# Fitting a nanobody to a short-chain dehydrogenase

The starting design is a nanobody set against a patch of loops and helices on a short-chain dehydrogenase from Actinomycetes. All the structures and binding effects described here come from a prediction model, not from laboratory experiments.

Target sequence: MSRLEDTSDDDWNFQMNVNAFGVFACLRALIPRVRPGGAFVVVDSVGGLSGAPFLSAYCASKFAVTGLIESVTPELAQRGIRINAVCPMYVRTPMESRELEWEAALTGQSPEDVFAGYVRGTPLGRVAEPEEIAASVWHLLSDESRYTTGSMLVVSGGAHLGPAL

Starting nanobody: EVQLVESGGGLVQAGGSLRLSCAASGFTGPIRVDTWYRQAPGKEREWVAAITKFGDIWYADSVKGRFTISRDNSKNTVYLQMNSLKPEDTAVYYCNVDERENDVYSEDYWGQGTQVTVSS

Residues are numbered sequentially along each chain, without an antibody numbering scheme.

The binder's CDR1 loop uses R32 to form a salt bridge with target D143 and a hydrogen bond to the backbone of target G37. Binder T35, W47 and A50 gather around target P36. In CDR2, F54 rests against target D143 and R146, while W58 covers target G37, R79 and G80. From CDR3, N96, S106 and D108 make polar contacts with target R35, and N102 touches target L141.

Each variant is built on the current lead, the best design so far, and compared with it.

## 1. W58K

Problem: What happens when W58K puts a flexible, positive side chain in the binder's CDR2?

Solution: The swap is predicted to weaken binding. Lysine gains a hydrogen bond to the backbone of target A77 and still touches G80, but gives up tryptophan's contacts with target G37 and R79. One hydrogen bond probably cannot replace a broad ring. The starting design remains the lead.

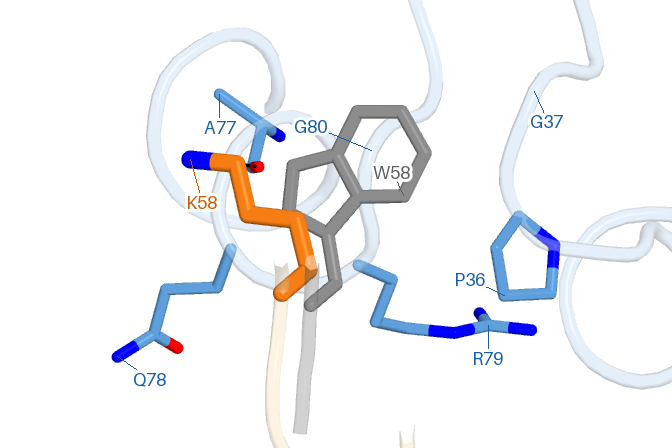
W58K near target G37, A77, R79 and G80, with the old side chain gray, the new one orange and target residues blue. Each close-up shows one of several predicted models, with close polar atoms joined by dashes; the text goes by what most predictions agree on, which may be fewer bonds.

## 2. F54W/W58Y/V97Q/D108E

Problem: How does the binder fare with F54W/W58Y/V97Q/D108E, spread over CDR2 and CDR3?

Solution: The combination is computed to be favorable. W54 offers a larger ring to target D143 and R146, and Y58 lies along target Q78, R79 and G80. Q97 only grazes target R35, as valine did, while E108 preserves the salt bridge to it.

Elsewhere, binder R100 gains a salt bridge to target D143 and binder V104 meets target L141, although binder R32 now sits near the like charge of target R35. This comparison cannot credit any single swap. All four carry forward as the current lead.

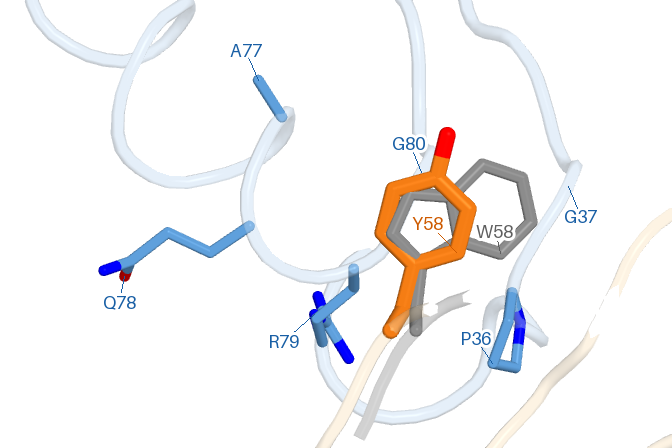
W58Y beside target G37, Q78, R79 and G80.

## 3. W54F

Problem: What does W54F, restoring the smaller CDR2 ring, do on its own?

Solution: Predicted binding weakens. Phenylalanine touches the same target residues, D143 and R146, but the salt bridge from binder R100 to D143 disappears, as does the hydrogen bond from binder N96 to target R35. The larger tryptophan may help seat the rest of the interface. W54 stays.

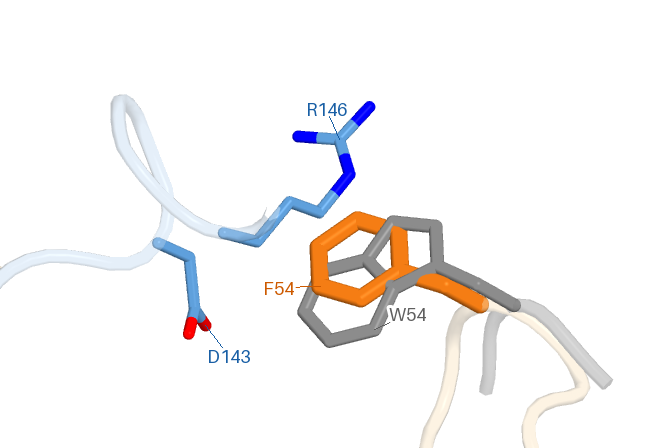
W54F next to target D143 and R146.

## 4. N96Q

Problem: Does it matter if N96Q lengthens a CDR3 amide by one carbon?

Solution: The swap is computed to be roughly neutral. Glutamine loses asparagine's hydrogen bond to target R35 and only brushes that residue. Binder D98 also loses its close fit against R35, while binder R32 no longer crowds R35's charge. Either these changes offset one another or the hydrogen bond contributes little. The lead keeps N96.

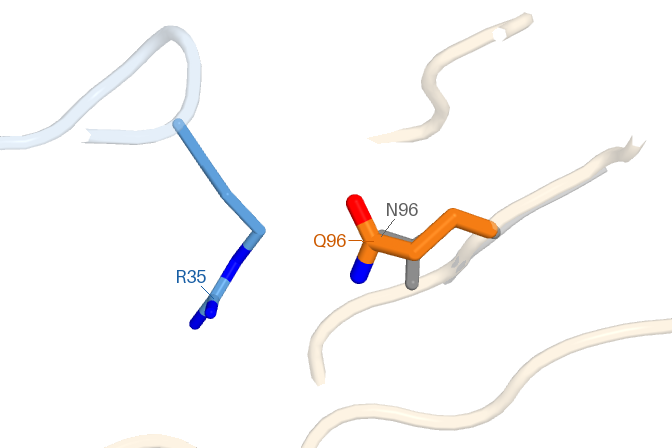
N96Q beside target R35.

## 5. V33E/W54Y/N96K/D98P

Problem: What follows from V33E/W54Y/N96K/D98P, which alters all three binder CDRs?

Solution: This set is computed to be strongly unfavorable. The model cannot place the variant reliably, so only the old contacts offer clues. In the lead, V33 skims target R35 and P36, W54 meets target D143 and R146, and N96 and D98 hold R35 by a hydrogen bond and a salt bridge. Removing an acid and adding a lysine near that arginine could be costly, but no swap is isolated. None is kept.

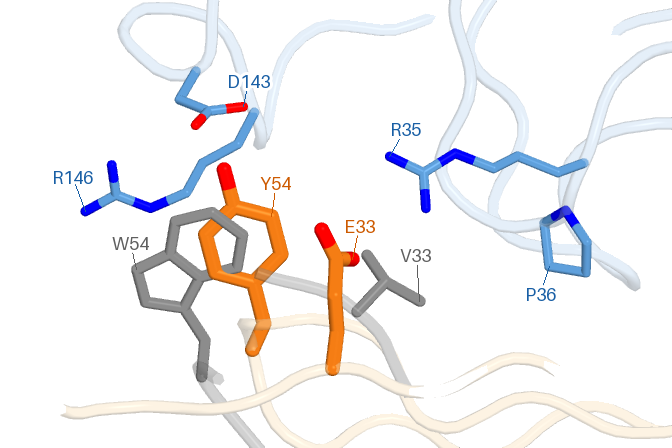
W54Y and V33E with target R35, P36, D143 and R146.

## 6. V33Y/W54Q/N102T/V104I

Problem: How does V33Y/W54Q/N102T/V104I, which adds a ring in CDR1 and removes one in CDR2, compare?

Solution: Binding is predicted to weaken sharply, and no dependable arrangement of the complex emerges. In the lead, binder V33 and N102 touch the target only lightly, whereas V104 nestles against target W138, L141 and S142. Losing the W54 ring is a plausible cause, though the bulkier tyrosine or the CDR3 swaps could also interfere. The lead is unchanged.

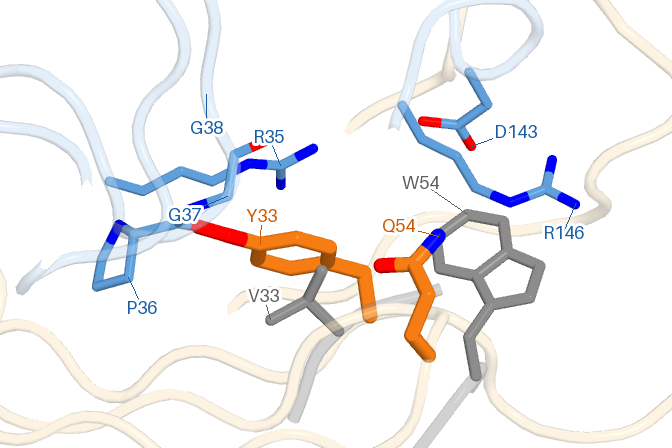
V33Y and W54Q with target R35, P36, G37, D143 and R146.

## 7. Y58D

Problem: What is the effect of Y58D, which places a short acid in CDR2?

Solution: The computed effect is heavily unfavorable, and the binder's position becomes uncertain. Tyrosine lay across target Q78, R79 and G80. Aspartate could in principle pair with R79, but offers far less surface. Together with W58K, this suggests that an aromatic face matters more here than either charge. Y58 stays.

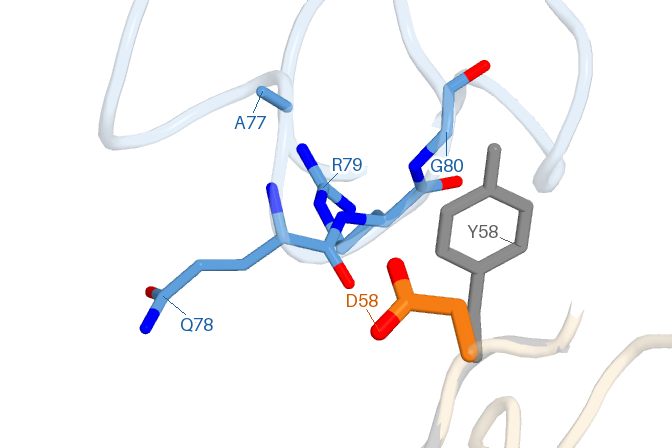
Y58D, laid onto the earlier design's pose, near target Q78, R79 and G80.

## 8. R32T

Problem: What changes when R32T puts a small, neutral residue in CDR1?

Solution: The model predicts much weaker binding. Threonine hardly reaches target D143, and loses both arginine's salt bridge to it and the hydrogen bond to the target G37 backbone. Binder N96 also loses its hydrogen bond to target R35. Binder R100 settles against D143 and the like-charge pairing with R35 is relieved, but evidently neither compensates. R32 stays.

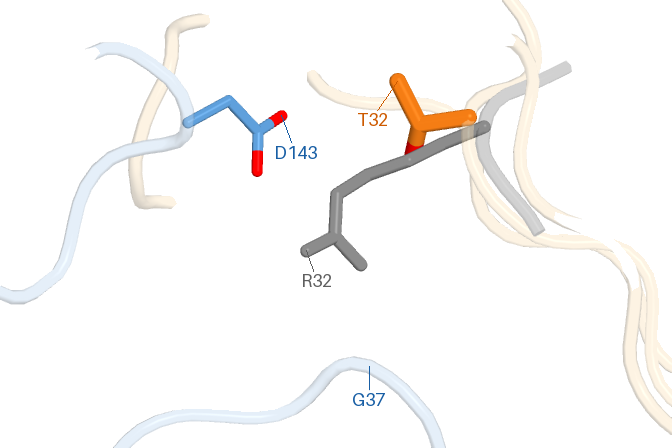
R32T near target G37 and D143.

## 9. R32F/V33G/D98P/E108S

Problem: How does the binder respond when R32F/V33G/D98P/E108S removes three charges from CDR1 and CDR3?

Solution: The result is computed to be very unfavorable, with no trustworthy placement on the target. The swaps remove the groups that formed salt bridges from binder R32 to target D143, and from binder D98 and E108 to target R35. Those losses are a likely explanation, though glycine and proline may also reshape the loops. The set is dropped.

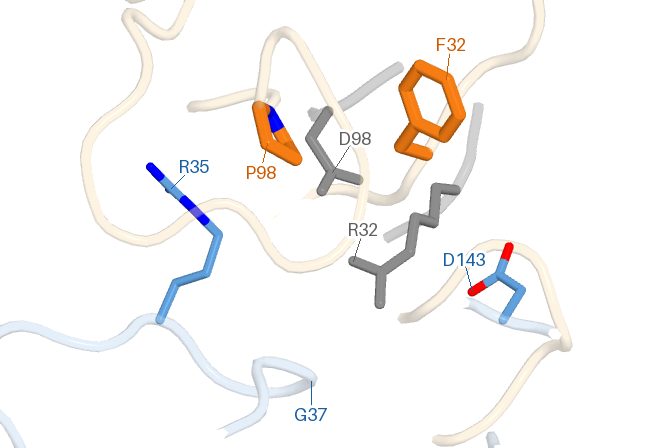
R32F and D98P with target R35, G37 and D143.

## 10. R32K

Problem: What happens when R32K trades one positive CDR1 side chain for another?

Solution: This swap is predicted to weaken binding greatly. Lysine retains the salt bridge to target D143 but misses the backbone of target G37. Meanwhile, binder D103 comes against target S142 and close to the like charge of D143. Charge alone seems insufficient: arginine's branched tip can donate hydrogen bonds in several directions, probably letting it link both target loops. The lead keeps R32.

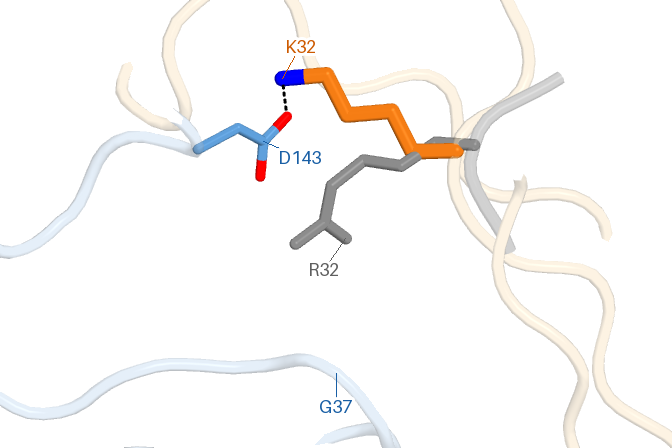
R32K beside target G37 and D143.

## 11. R100H

Problem: How does R100H, a shorter and mostly uncharged side chain in CDR3, perform?

Solution: It is computed to be unfavorable. Arginine formed a salt bridge with target D143, whereas histidine finds no stable partner on the target. Close contacts also lapse between binder D98 and target R35, and between binder V104 and target L141. R100 may therefore help hold CDR3 in place, and it stays.

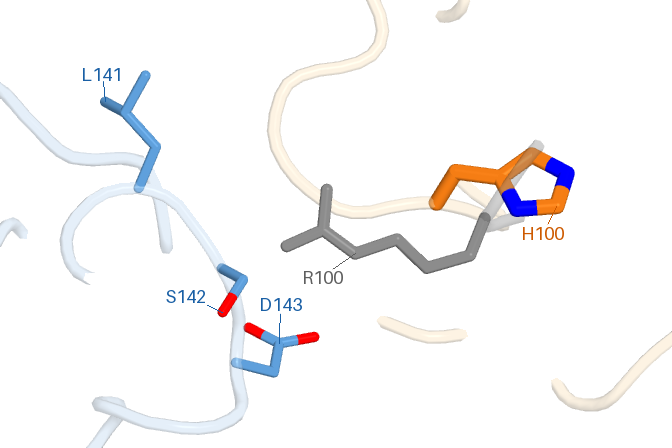
R100H near target L141, S142 and D143.

## 12. N96L

Problem: What does N96L do by replacing a CDR3 amide with a similarly sized nonpolar group?

Solution: The swap is predicted to strengthen binding. Leucine gives up the hydrogen bond to target R35 and leans against that side chain instead. Binder Y37, in the framework, now contacts R35 too, and binder Y58 reaches target P36, while binder T35 loses touch with P36.

Arginine has a hydrocarbon stem as well as a charged tip. With binder D98 and E108 already pairing with the charge, nonpolar contact is probably more useful here, which also fits the small effect of N96Q. L96 joins the current lead.

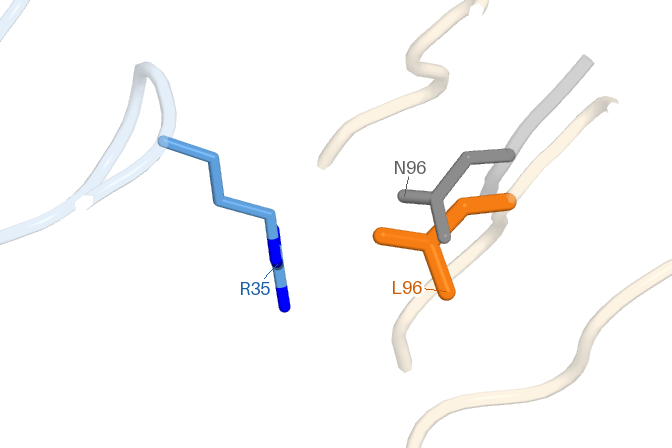
N96L beside target R35.

## 13. R100Q

Problem: What comes of R100Q, which offers a neutral, polar side chain in CDR3?

Solution: Predicted binding falls steeply. Glutamine makes only glancing contact with target D143 and cannot form a salt bridge. Binder Y58 also leaves target P36, and binder D98 fits less closely against target R35. As with histidine, the loss of charge and reach is the likely cause. R100 is retained.

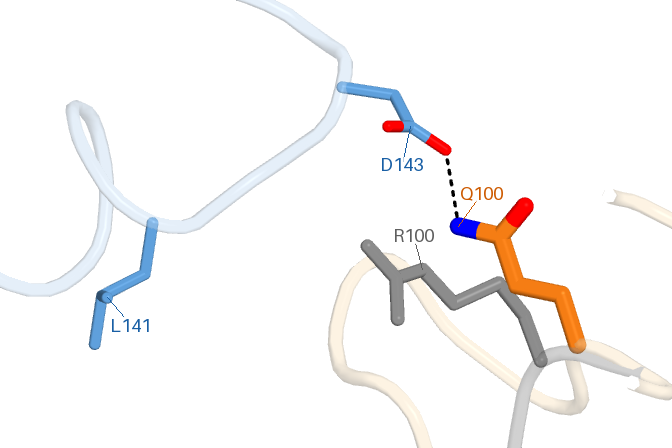
R100Q near target L141 and D143.

## 14. R32H/D98E/V104I/E108D

Problem: How do the chemically related replacements in R32H/D98E/V104I/E108D affect CDR1 and CDR3?

Solution: Together they are computed to be highly unfavorable. Binder E98 and D108 still form salt bridges with target R35, and I104 keeps valine's neighbors, target W138, L141 and S142. H32 hydrogen-bonds to target D143 but loses the salt bridge and the link to target G37.

Binder Y37 and Y58 also lose their contacts with target R35 and P36, respectively, and binder D103 approaches the like charge of target E144. Earlier single swaps make R32H the main suspect, although it is not isolated here. None carries forward.

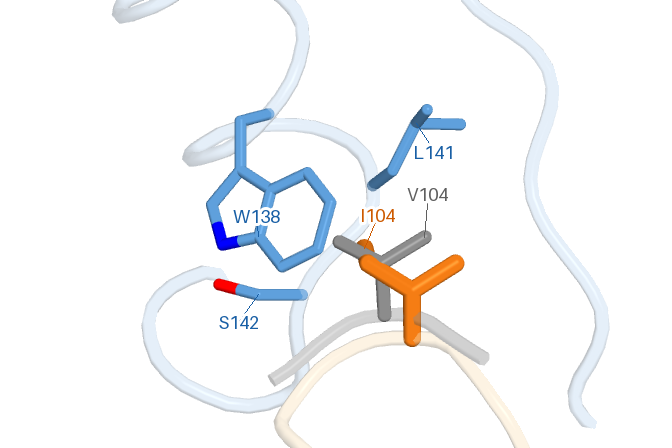
V104I beside target W138, L141 and S142.

## 15. W54F alongside L96

Problem: How does the CDR2 swap W54F behave now that the binder carries L96?

Solution: It is predicted to weaken binding substantially. Phenylalanine still touches target D143 and R146, but the binder shifts on the target. Binder Y37 loses target R35, binder Y58 loses target P36, and binder E101 moves near the like charge of D143. Both W54F variants suggest that ring size here influences contacts well beyond this position. W54 stays.

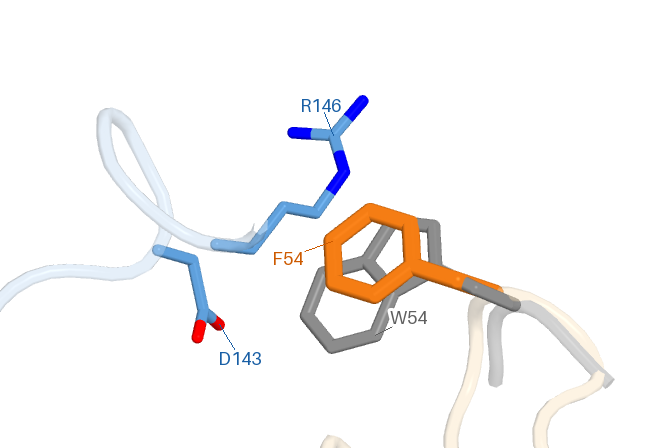
W54F with target D143 and R146.

## What this target wants from a binder

The best design overall is variant 12, carrying F54W/W58Y/N96L/V97Q/D108E. It is predicted to bind far more strongly than the start, and its interface is modelled with confidence.

Final nanobody: EVQLVESGGGLVQAGGSLRLSCAASGFTGPIRVDTWYRQAPGKEREWVAAITKWGDIYYADSVKGRFTISRDNSKNTVYLQMNSLKPEDTAVYYCLQDERENDVYSEEYWGQGTQVTVSS

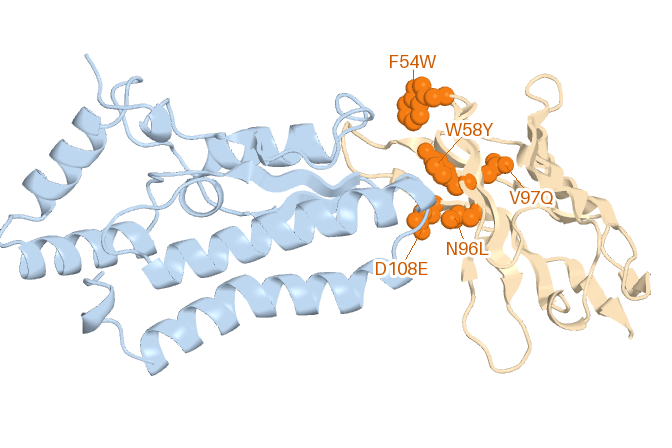
The final complex, with the target pale blue, the binder pale orange and side chains that differ from the start as orange spheres.

Around target D143, the predictions favor arginine at binder positions 32 and 100, with R32 also reaching the target G37 backbone. They favor tryptophan at binder position 54, against target D143 and R146, and an aromatic ring at 58, over target P36, R79 and G80.

At target R35, the favored design combines nonpolar contact from binder L96 and Y37 with salt bridges from D98 and E108, although those acids are never tested singly. Binder W47 and A50 cover target P36, while CDR3 residues 102 to 105 lie against target W138, with V104 extending to target L141 and S142.

The predictions argue against replacing either arginine, even with lysine at 32, against shrinking the ring at 54, and against trading the ring at 58 for a charged side chain.